The target is a bacterial Fido domain-containing protein.

Target sequence: MKTIHTLTVPDMMWVNAQVCGGQQPWDYATLEEAVFNQYAHGGNHDLAGQAARFLIGFGKLRPFKMGNEATAFVGLVAFLAMNGKGLHLEDADAAAWVENLMAEQAHDGAKAKIEVILEEHGQHGHYGVPDVQGILREALATYPKAVSELKAKGHVAAIA

Starting minibinder: DEVEELIKALETTDDEYIILRLLQQLYRIAPERKEKNGGSDEEDEEDYERIRKFVKELMYSYGEGESLSEDDIKKLIDLMKRYLENQ

Co-folded model of the target and the binder:
Amino acid sequence: MKTIHTLTVPDMMWVNAQVCGGQQPWDYATLEEAVFNQYAHGGNHDLAGQAARFLIGFGKLRPFKMGNEATAFVGLVAFLAMNGKGLHLEDADAAAWVENLMAEQAHDGAKAKIEVILEEHGQHGHYGVPDVQGILREALATYPKAVSELKAKGHVAAIA
Amino acid sequence: DEVEELIKALETTDDEYIILRLLQQLYRIAPERKEKNGGSDEEDEEDYERIRKFVKELMYSYGEGESLSEDDIKKLIDLMKRYLENQ
Repeated sequence: MKTIHTLTVPDMMWVNAQVCGGQQPWDYATLEEAVFNQYAHGGNHDLAGQAARFLIGFGKLRPFKMGNEATAFVGLVAFLAMNGKGLHLEDADAAAWVENLMAEQAHDGAKAKIEVILEEHGQHGHYGVPDVQGILREALATYPKAVSELKAKGHVAAIA
Repeated sequence: DEVEELIKALETTDDEYIILRLLQQLYRIAPERKEKNGGSDEEDEEDYERIRKFVKELMYSYGEGESLSEDDIKKLIDLMKRYLENQ
């Protein structure tokens, strides 16, 4: 039986600090809930569904003061990579794609959009233990424009 | 056994980042494992709340740039083991 590898609270704290160029204020209970959206719910063990719940939930919960959209996207890429999957998605298109998914608000719609571009990713960590920090760094390196755009739009976001 | 593997990993690493990863994984599955082993009573609920508070404090300390105490980690591991073994 294959184990699903997941991100943790420290993983997401690290990502947010990288995206924002420094530690941002954050709420533990909210971040814990956002991270737990990676886990299977209701008996379904579906990687695309778990990824969709994570991304949408992160966008709704907004556990960090700033950079939540970019942080969630990097987390999404890493979550999939830890489990042997990638996205057929160019850096230039990724910010718009993420915004479209987060606007869905509906789990099934977001899941479907992930599924149609999901692909095999040939990289694994050492057997049984993924190289999570390496995977996170690779995700950041793959999507620098997307991260920058998502962070910038987050700062211009609508009134709370 | 997932719990035993996590506990062994926690006891054999001194990398703070990996420790926090393992603690979150163990903390997540502990209530589920306890329920399968016969459920929990009032003392178990109090112990879990102590574990929850302890995990939260460690995560906050790490987020503020503080080093994790080996004694605190050992106390948390022992508390988690007791919670899962409690009869």

All structures and binding effects here are computed rather than measured, so they may be mistaken.

The first variant is R28W, on the binder's second helix, where R28 lies against target F36 and Y39 and hydrogen bonds to the latter. Predicted binding is stronger, and the variant becomes the reference, the design on which further edits are made and judged. The tryptophan keeps both aromatic neighbors, reaches target V35 and hydrogen bonds to target E32, which loses its salt bridge to binder R52. This largely nonpolar patch probably suits a hydrophobic side chain better than a charged one.

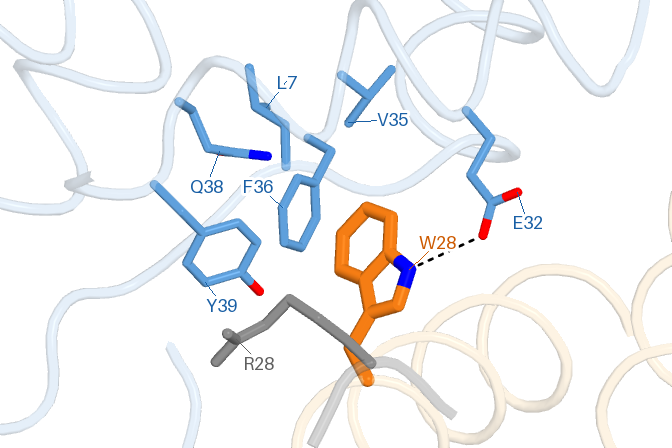
R28W beside target E32, V35, F36 and Y39, with the old side chain in gray, the new one in orange and target residues in blue. In every panel, a dashed line is a polar contact in that particular model; only those that persist from model to model count as bonds in the text.

Y17A/R21E changes two binder residues that meet target D11. Y17 hydrogen bonds to it and touches target P10 and Q133, while R21 forms a salt bridge with it and contacts target T6, T8 and V132. The pair is predicted to destabilize the complex severely and is dropped. No reliable bound arrangement emerges, but shrinking a ring to a methyl group and placing an acid beside D11 could both be costly.

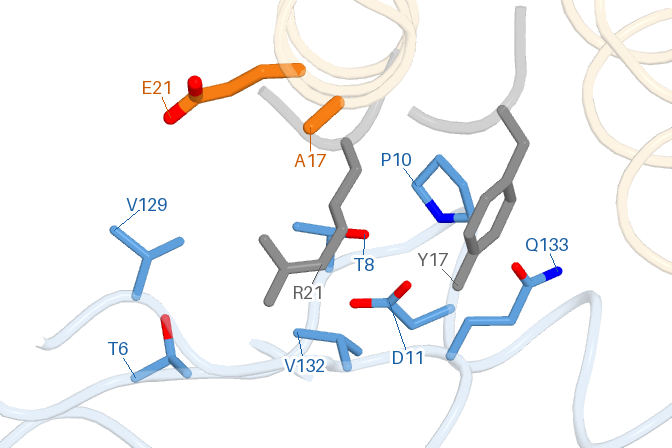
Y17A/R21E with target T8, P10, D11, V132 and Q133.

On the third helix, R52Y/K56F replaces an arginine that now only grazes target E32 and a lysine that rests on target Y28. The predicted effect is strongly negative, so the reference stands. The binder cannot be placed with confidence, and the modest contacts of the old residues do not explain so large a loss.

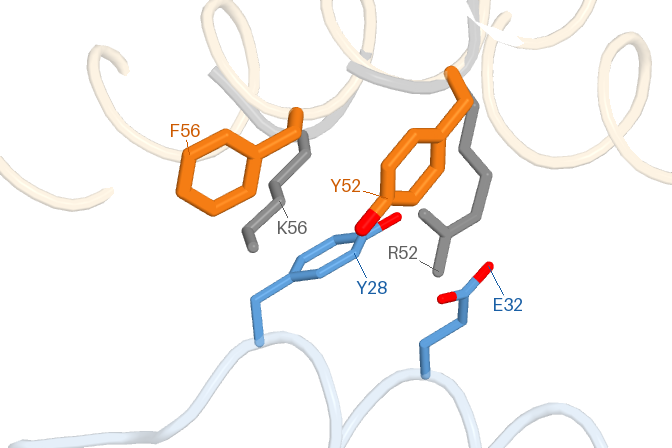
R52Y/K56F laid onto the reference's pose, near target Y28 and E32.

In Q24S/E32L, binder Q24 starts out touching target T8 and V9, with a hydrogen bond to the V9 backbone. The binder's own E32 has no steady partner on the target. These edits are predicted to stabilize the complex, and both are kept. S24 retains only the T8 contact, and L32 makes no lasting one. Meanwhile, target E32 leaves binder W28 for Y27 and R52, and W28 also loses target V35. The contacts offer no clear explanation, though removing an acid may help near a target surface that has acids of its own.

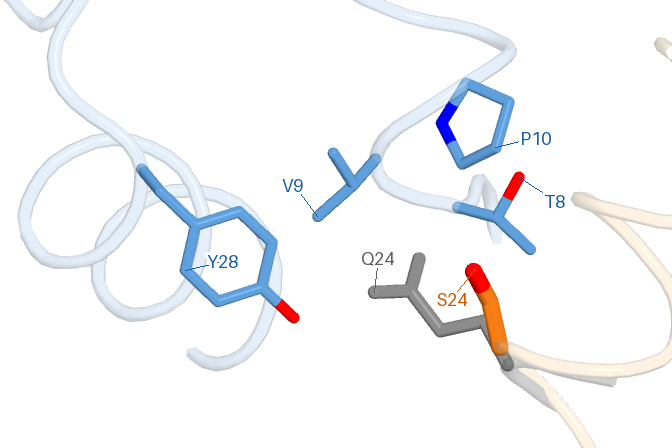
Q24S beside target T8, V9, P10 and Y28.

L20H alters a single binder leucine that sits against target P10. Predicted binding is much weaker, and the leucine stays. With no trustworthy pose to inspect, a reasonable guess is that polar histidine makes a poor partner for the proline's hydrocarbon ring.

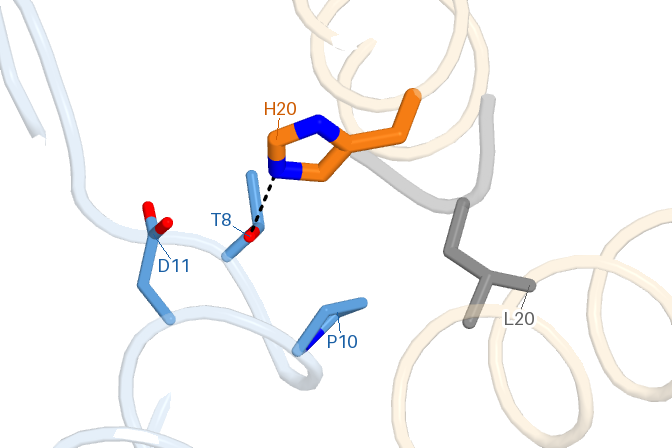
L20H near target T8, P10 and D11.

Next comes P31K/R52F. Binder P31 has no consistent target contact, and R52 forms a salt bridge with target E32. The predicted effect is positive, making this the new reference. K31 takes over the salt bridge and touches target F36, while F52 settles against target Y28. Binder W28 regains target V35 and its hydrogen bond to E32, binder Y27 loses its own bond to that acid, and L32 reaches F36. The edits plausibly divide the work, with one pairing the charge and the other covering a ring. Removing a proline may also steady the helix.

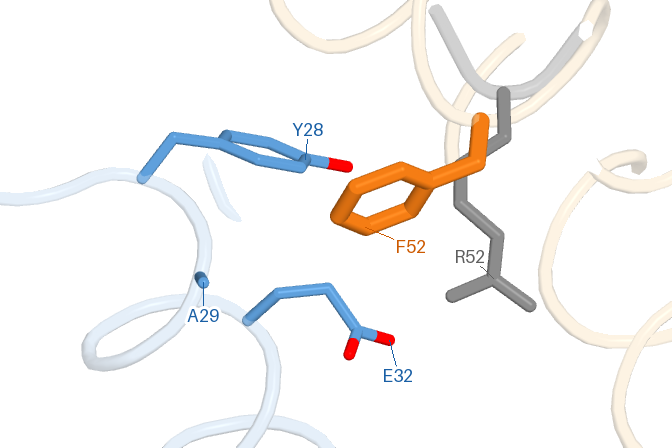
R52F with target Y28, A29 and E32.

Y17W/Y60H swaps two binder tyrosines. Y17 contacts target P10, D11 and Q133, and Y60 lies against target W26 and Y28, hydrogen bonding to the Y28 backbone. This variant is predicted to destabilize the complex greatly and is set aside. W17 still bonds to D11 and adds target W14 and L136, but leaves P10. H60 holds only W26, and binder Y27 and W28 lose contacts too. The new packing apparently cannot make up for the losses, although neither edit can be blamed alone.

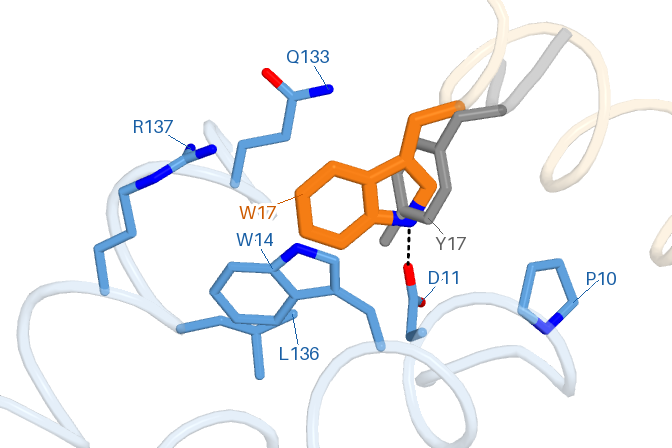
Y17W among target P10, D11, W14, Q133 and L136.

L32M/Y60F takes just the hydroxyl off Y60, the partner of target W26 and Y28, and also changes binder L32, which touches target F36 and Y39. Predicted binding is weaker, so neither edit is kept. M32 finds no steady contact, and F60 stays on W26 but loses both the packing and the hydrogen bond at Y28. Histidine lost the same contacts, suggesting that the tyrosine hydroxyl holds the ring in place. The loss at binder position 32 may contribute as well.

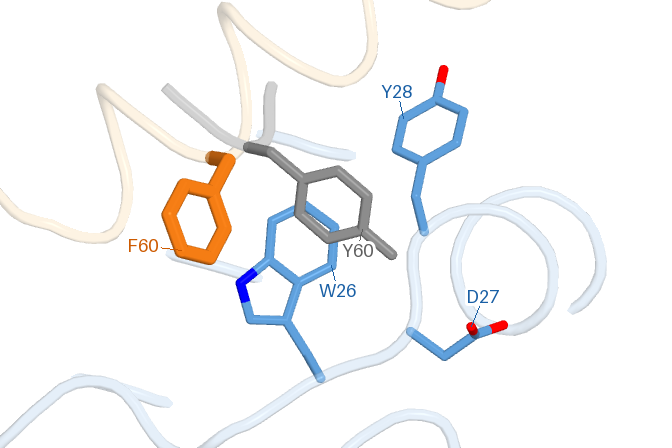
Y60F beside target W26, D27 and Y28.

Y27T/V55T puts threonines in place of binder Y27, which touches target E32, and V55, which touches target Y28. Together they make predicted binding stronger and join the reference. T55 keeps the Y28 contact, while T27 only brushes the target. Elsewhere, binder S24 gains a hydrogen bond to the target V9 backbone and F52 reaches target A29, though W28 and K31 give up some contacts. Removing a bulky ring may let the helices seat a little differently.

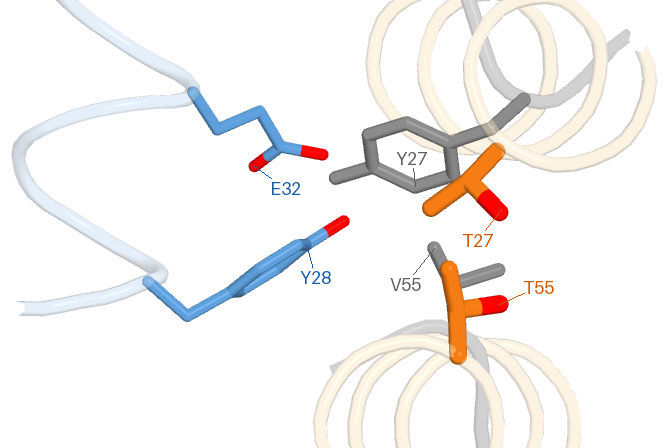
Y27T/V55T near target Y28 and E32.

R21I/S24H edits two binder residues that hydrogen bond to the target backbone, R21 at T6 and S24 at V9. Both touch target T8, and R21 also supplies the salt bridge to target D11. The predicted effect is sharply negative, and the reference is unchanged. The pose is too uncertain to read, but isoleucine cannot replace arginine's polar interactions, and histidine may fit poorly against the backbone.

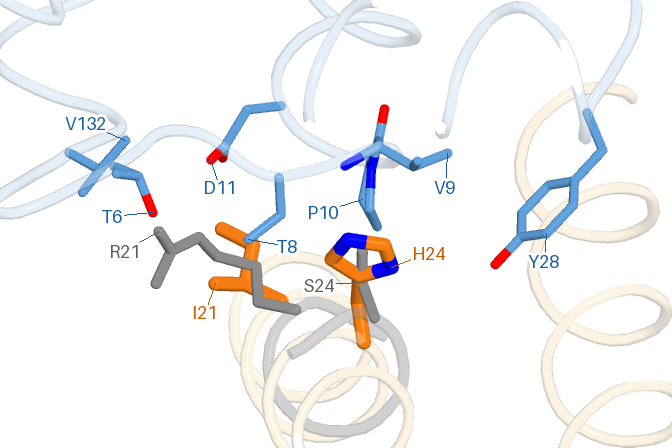
R21I/S24H with target T6, T8, V9, D11 and V132.

R21A/F52I combines another replacement of D11's salt-bridge partner with an edit to binder F52, which covers target Y28 and A29. Predicted binding is far weaker, and both edits are discarded. A21 touches only target T8, and I52 has no stable contact. New packing by binder Y17 on target W14 and by M59 on target M13 does not compensate. Each variant so far without R21 has fared badly, which points to its importance, although each also carries a second edit.

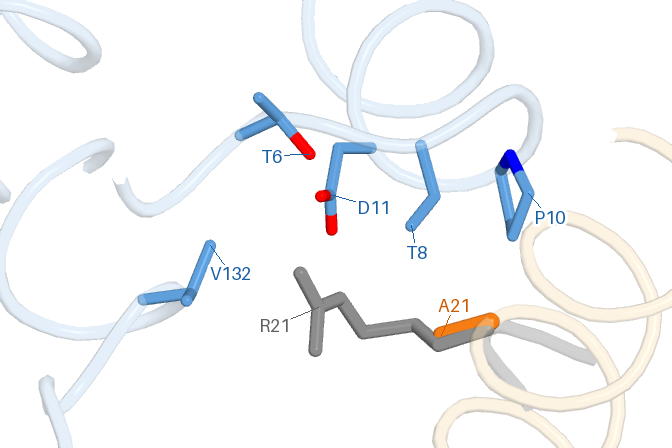
R21A near target T6, T8, D11 and V132.

In Q25E/M59L, the original glutamine touches target T8, and the methionine nestles among target V9, P10, W26 and Y28. The combination is predicted to destabilize the complex substantially and is not adopted. E25 forms a salt bridge with target K2, and L59 keeps methionine's neighbors while adding target M13. Binder S24, however, loses T8 and its bond to the V9 backbone. Branched leucine or the new charge pair may shift the binder, but the contacts do not clearly account for the size of the drop.

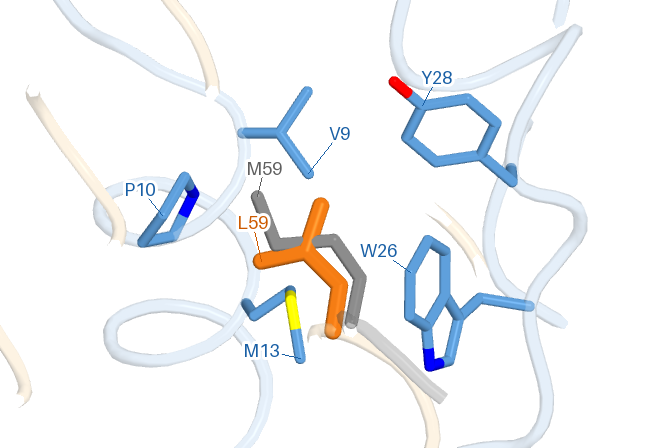
M59L among target V9, P10, M13, W26 and Y28.

Y17R/F52H replaces the binder ring on target P10, D11 and Q133, along with the one on target Y28 and A29. Its predicted effect is large and negative, so both residues stay. R17 forms a salt bridge with D11, hydrogen bonds to Q133 and touches target W14, but leaves P10. H52 keeps Y28 and bonds to target E32, but leaves A29. Polar groups must shed water to pair up, so these bonds may be worth less than the packing they displace.

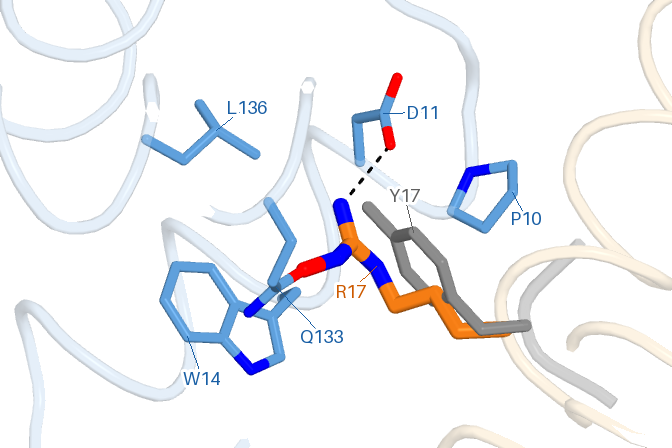
Y17R with target P10, D11, W14 and Q133.

M59Q changes only the binder methionine surrounded by target V9, P10, W26 and Y28. Predicted binding becomes much weaker, and M59 is retained. The variant has no dependable pose. Glutamine is close to methionine in length, so the likely problem is burying a polar amide in a hydrophobic pocket.

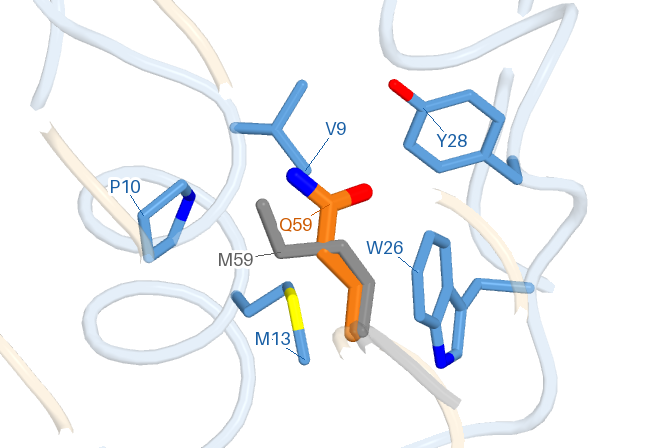
M59Q laid onto the reference's pose, among target V9, P10, M13, W26 and Y28.

W28L/K56G shrinks two binder side chains: W28, now touching target F36 and Y39, and K56, which leans on target Y28. The variant is predicted to stabilize the complex and becomes the reference. L28 keeps both aromatics and also reaches target E32 and V35, while G56 hardly meets Y28. Binder S24, K31 and L32 gain packing on target P10, F36 and Y39, respectively, although R21 loses its bond to the target T6 backbone. Leucine may fit this patch more snugly than tryptophan, and removing the lysine could also help.

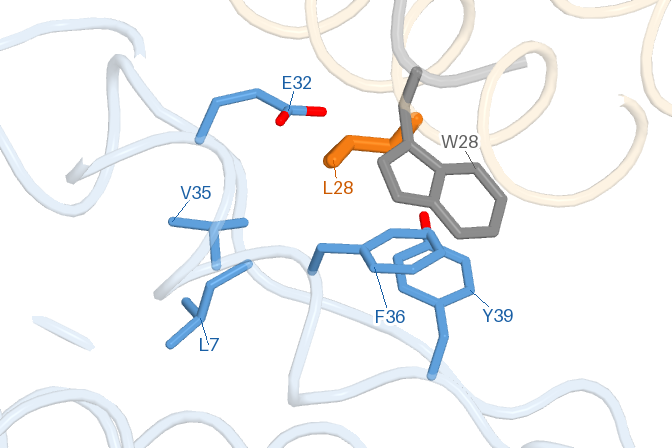
W28L beside target L7, E32, V35, F36 and Y39.

Y17F/L20W edits two binder residues on target P10, of which Y17 also touches target Q133 and hydrogen bonds to target D11. Predicted binding is essentially unchanged, so the reference stays. F17 loses D11 but keeps P10 and Q133 and adds target W14, while W20 remains on P10. Binder R21 and Y48 gain hydrogen bonds, and S24 and Q25 lose target T8. The hydroxyl at position 17 thus seems dispensable in this setting, perhaps because P10 remains covered by nonpolar side chains.

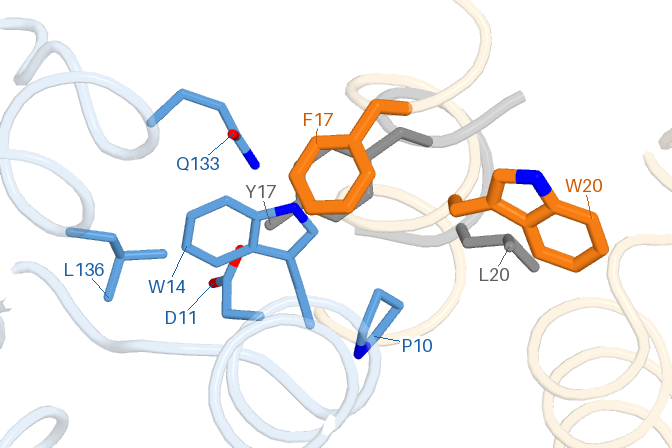
Y17F/L20W with target P10, D11, W14 and Q133.

The best design overall comes from the W28L/K56G variant. Relative to the start it carries Q24S/Y27T/R28L/P31K/E32L/R52F/V55T/K56G, with much stronger predicted binding and a confidently modeled interface.

Final sequence: DEVEELIKALETTDDEYIILRLLSQLTLIAKLRKEKNGGSDEEDEEDYERIFKFTGELMYSYGEGESLSEDDIKKLIDLMKRYLENQ

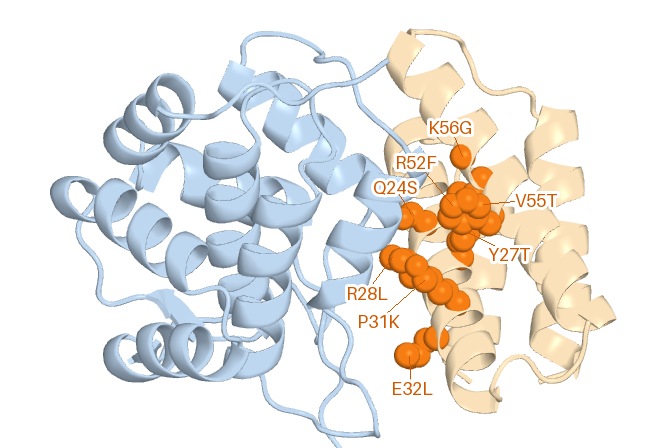
The whole final complex, with the target in pale blue, the binder in pale orange and side chains that differ from the start as orange spheres.

The predictions favor a binder that covers this target's nonpolar patches and adds a few well-placed polar bonds. On the second helix, that means a tyrosine or phenylalanine at 17 and a hydrophobic residue at 20 over target P10, arginine at 21 for target D11, and a small serine at 24 beside the target V9 backbone. Farther along, leucines at 28 and 32 cover target F36 and Y39, and lysine at 31 pairs with target E32. On the third helix, the favored residues are methionine at 59 in the pocket of target V9, P10, W26 and Y28, phenylalanine at 52 against Y28, and tyrosine at 60 bonded to the Y28 backbone. Small residues at binder positions 27, 55 and 56 accompany them.

The clearest things to avoid, because single edits show them, are polar replacements at binder positions 20 and 59. Paired edits also argue against removing R21, dropping the Y60 hydroxyl, or trading ring packing at 17 and 52 for polar bonds. Extra contacts alone are a poor guide, since several variants gain them and still have far weaker predicted binding.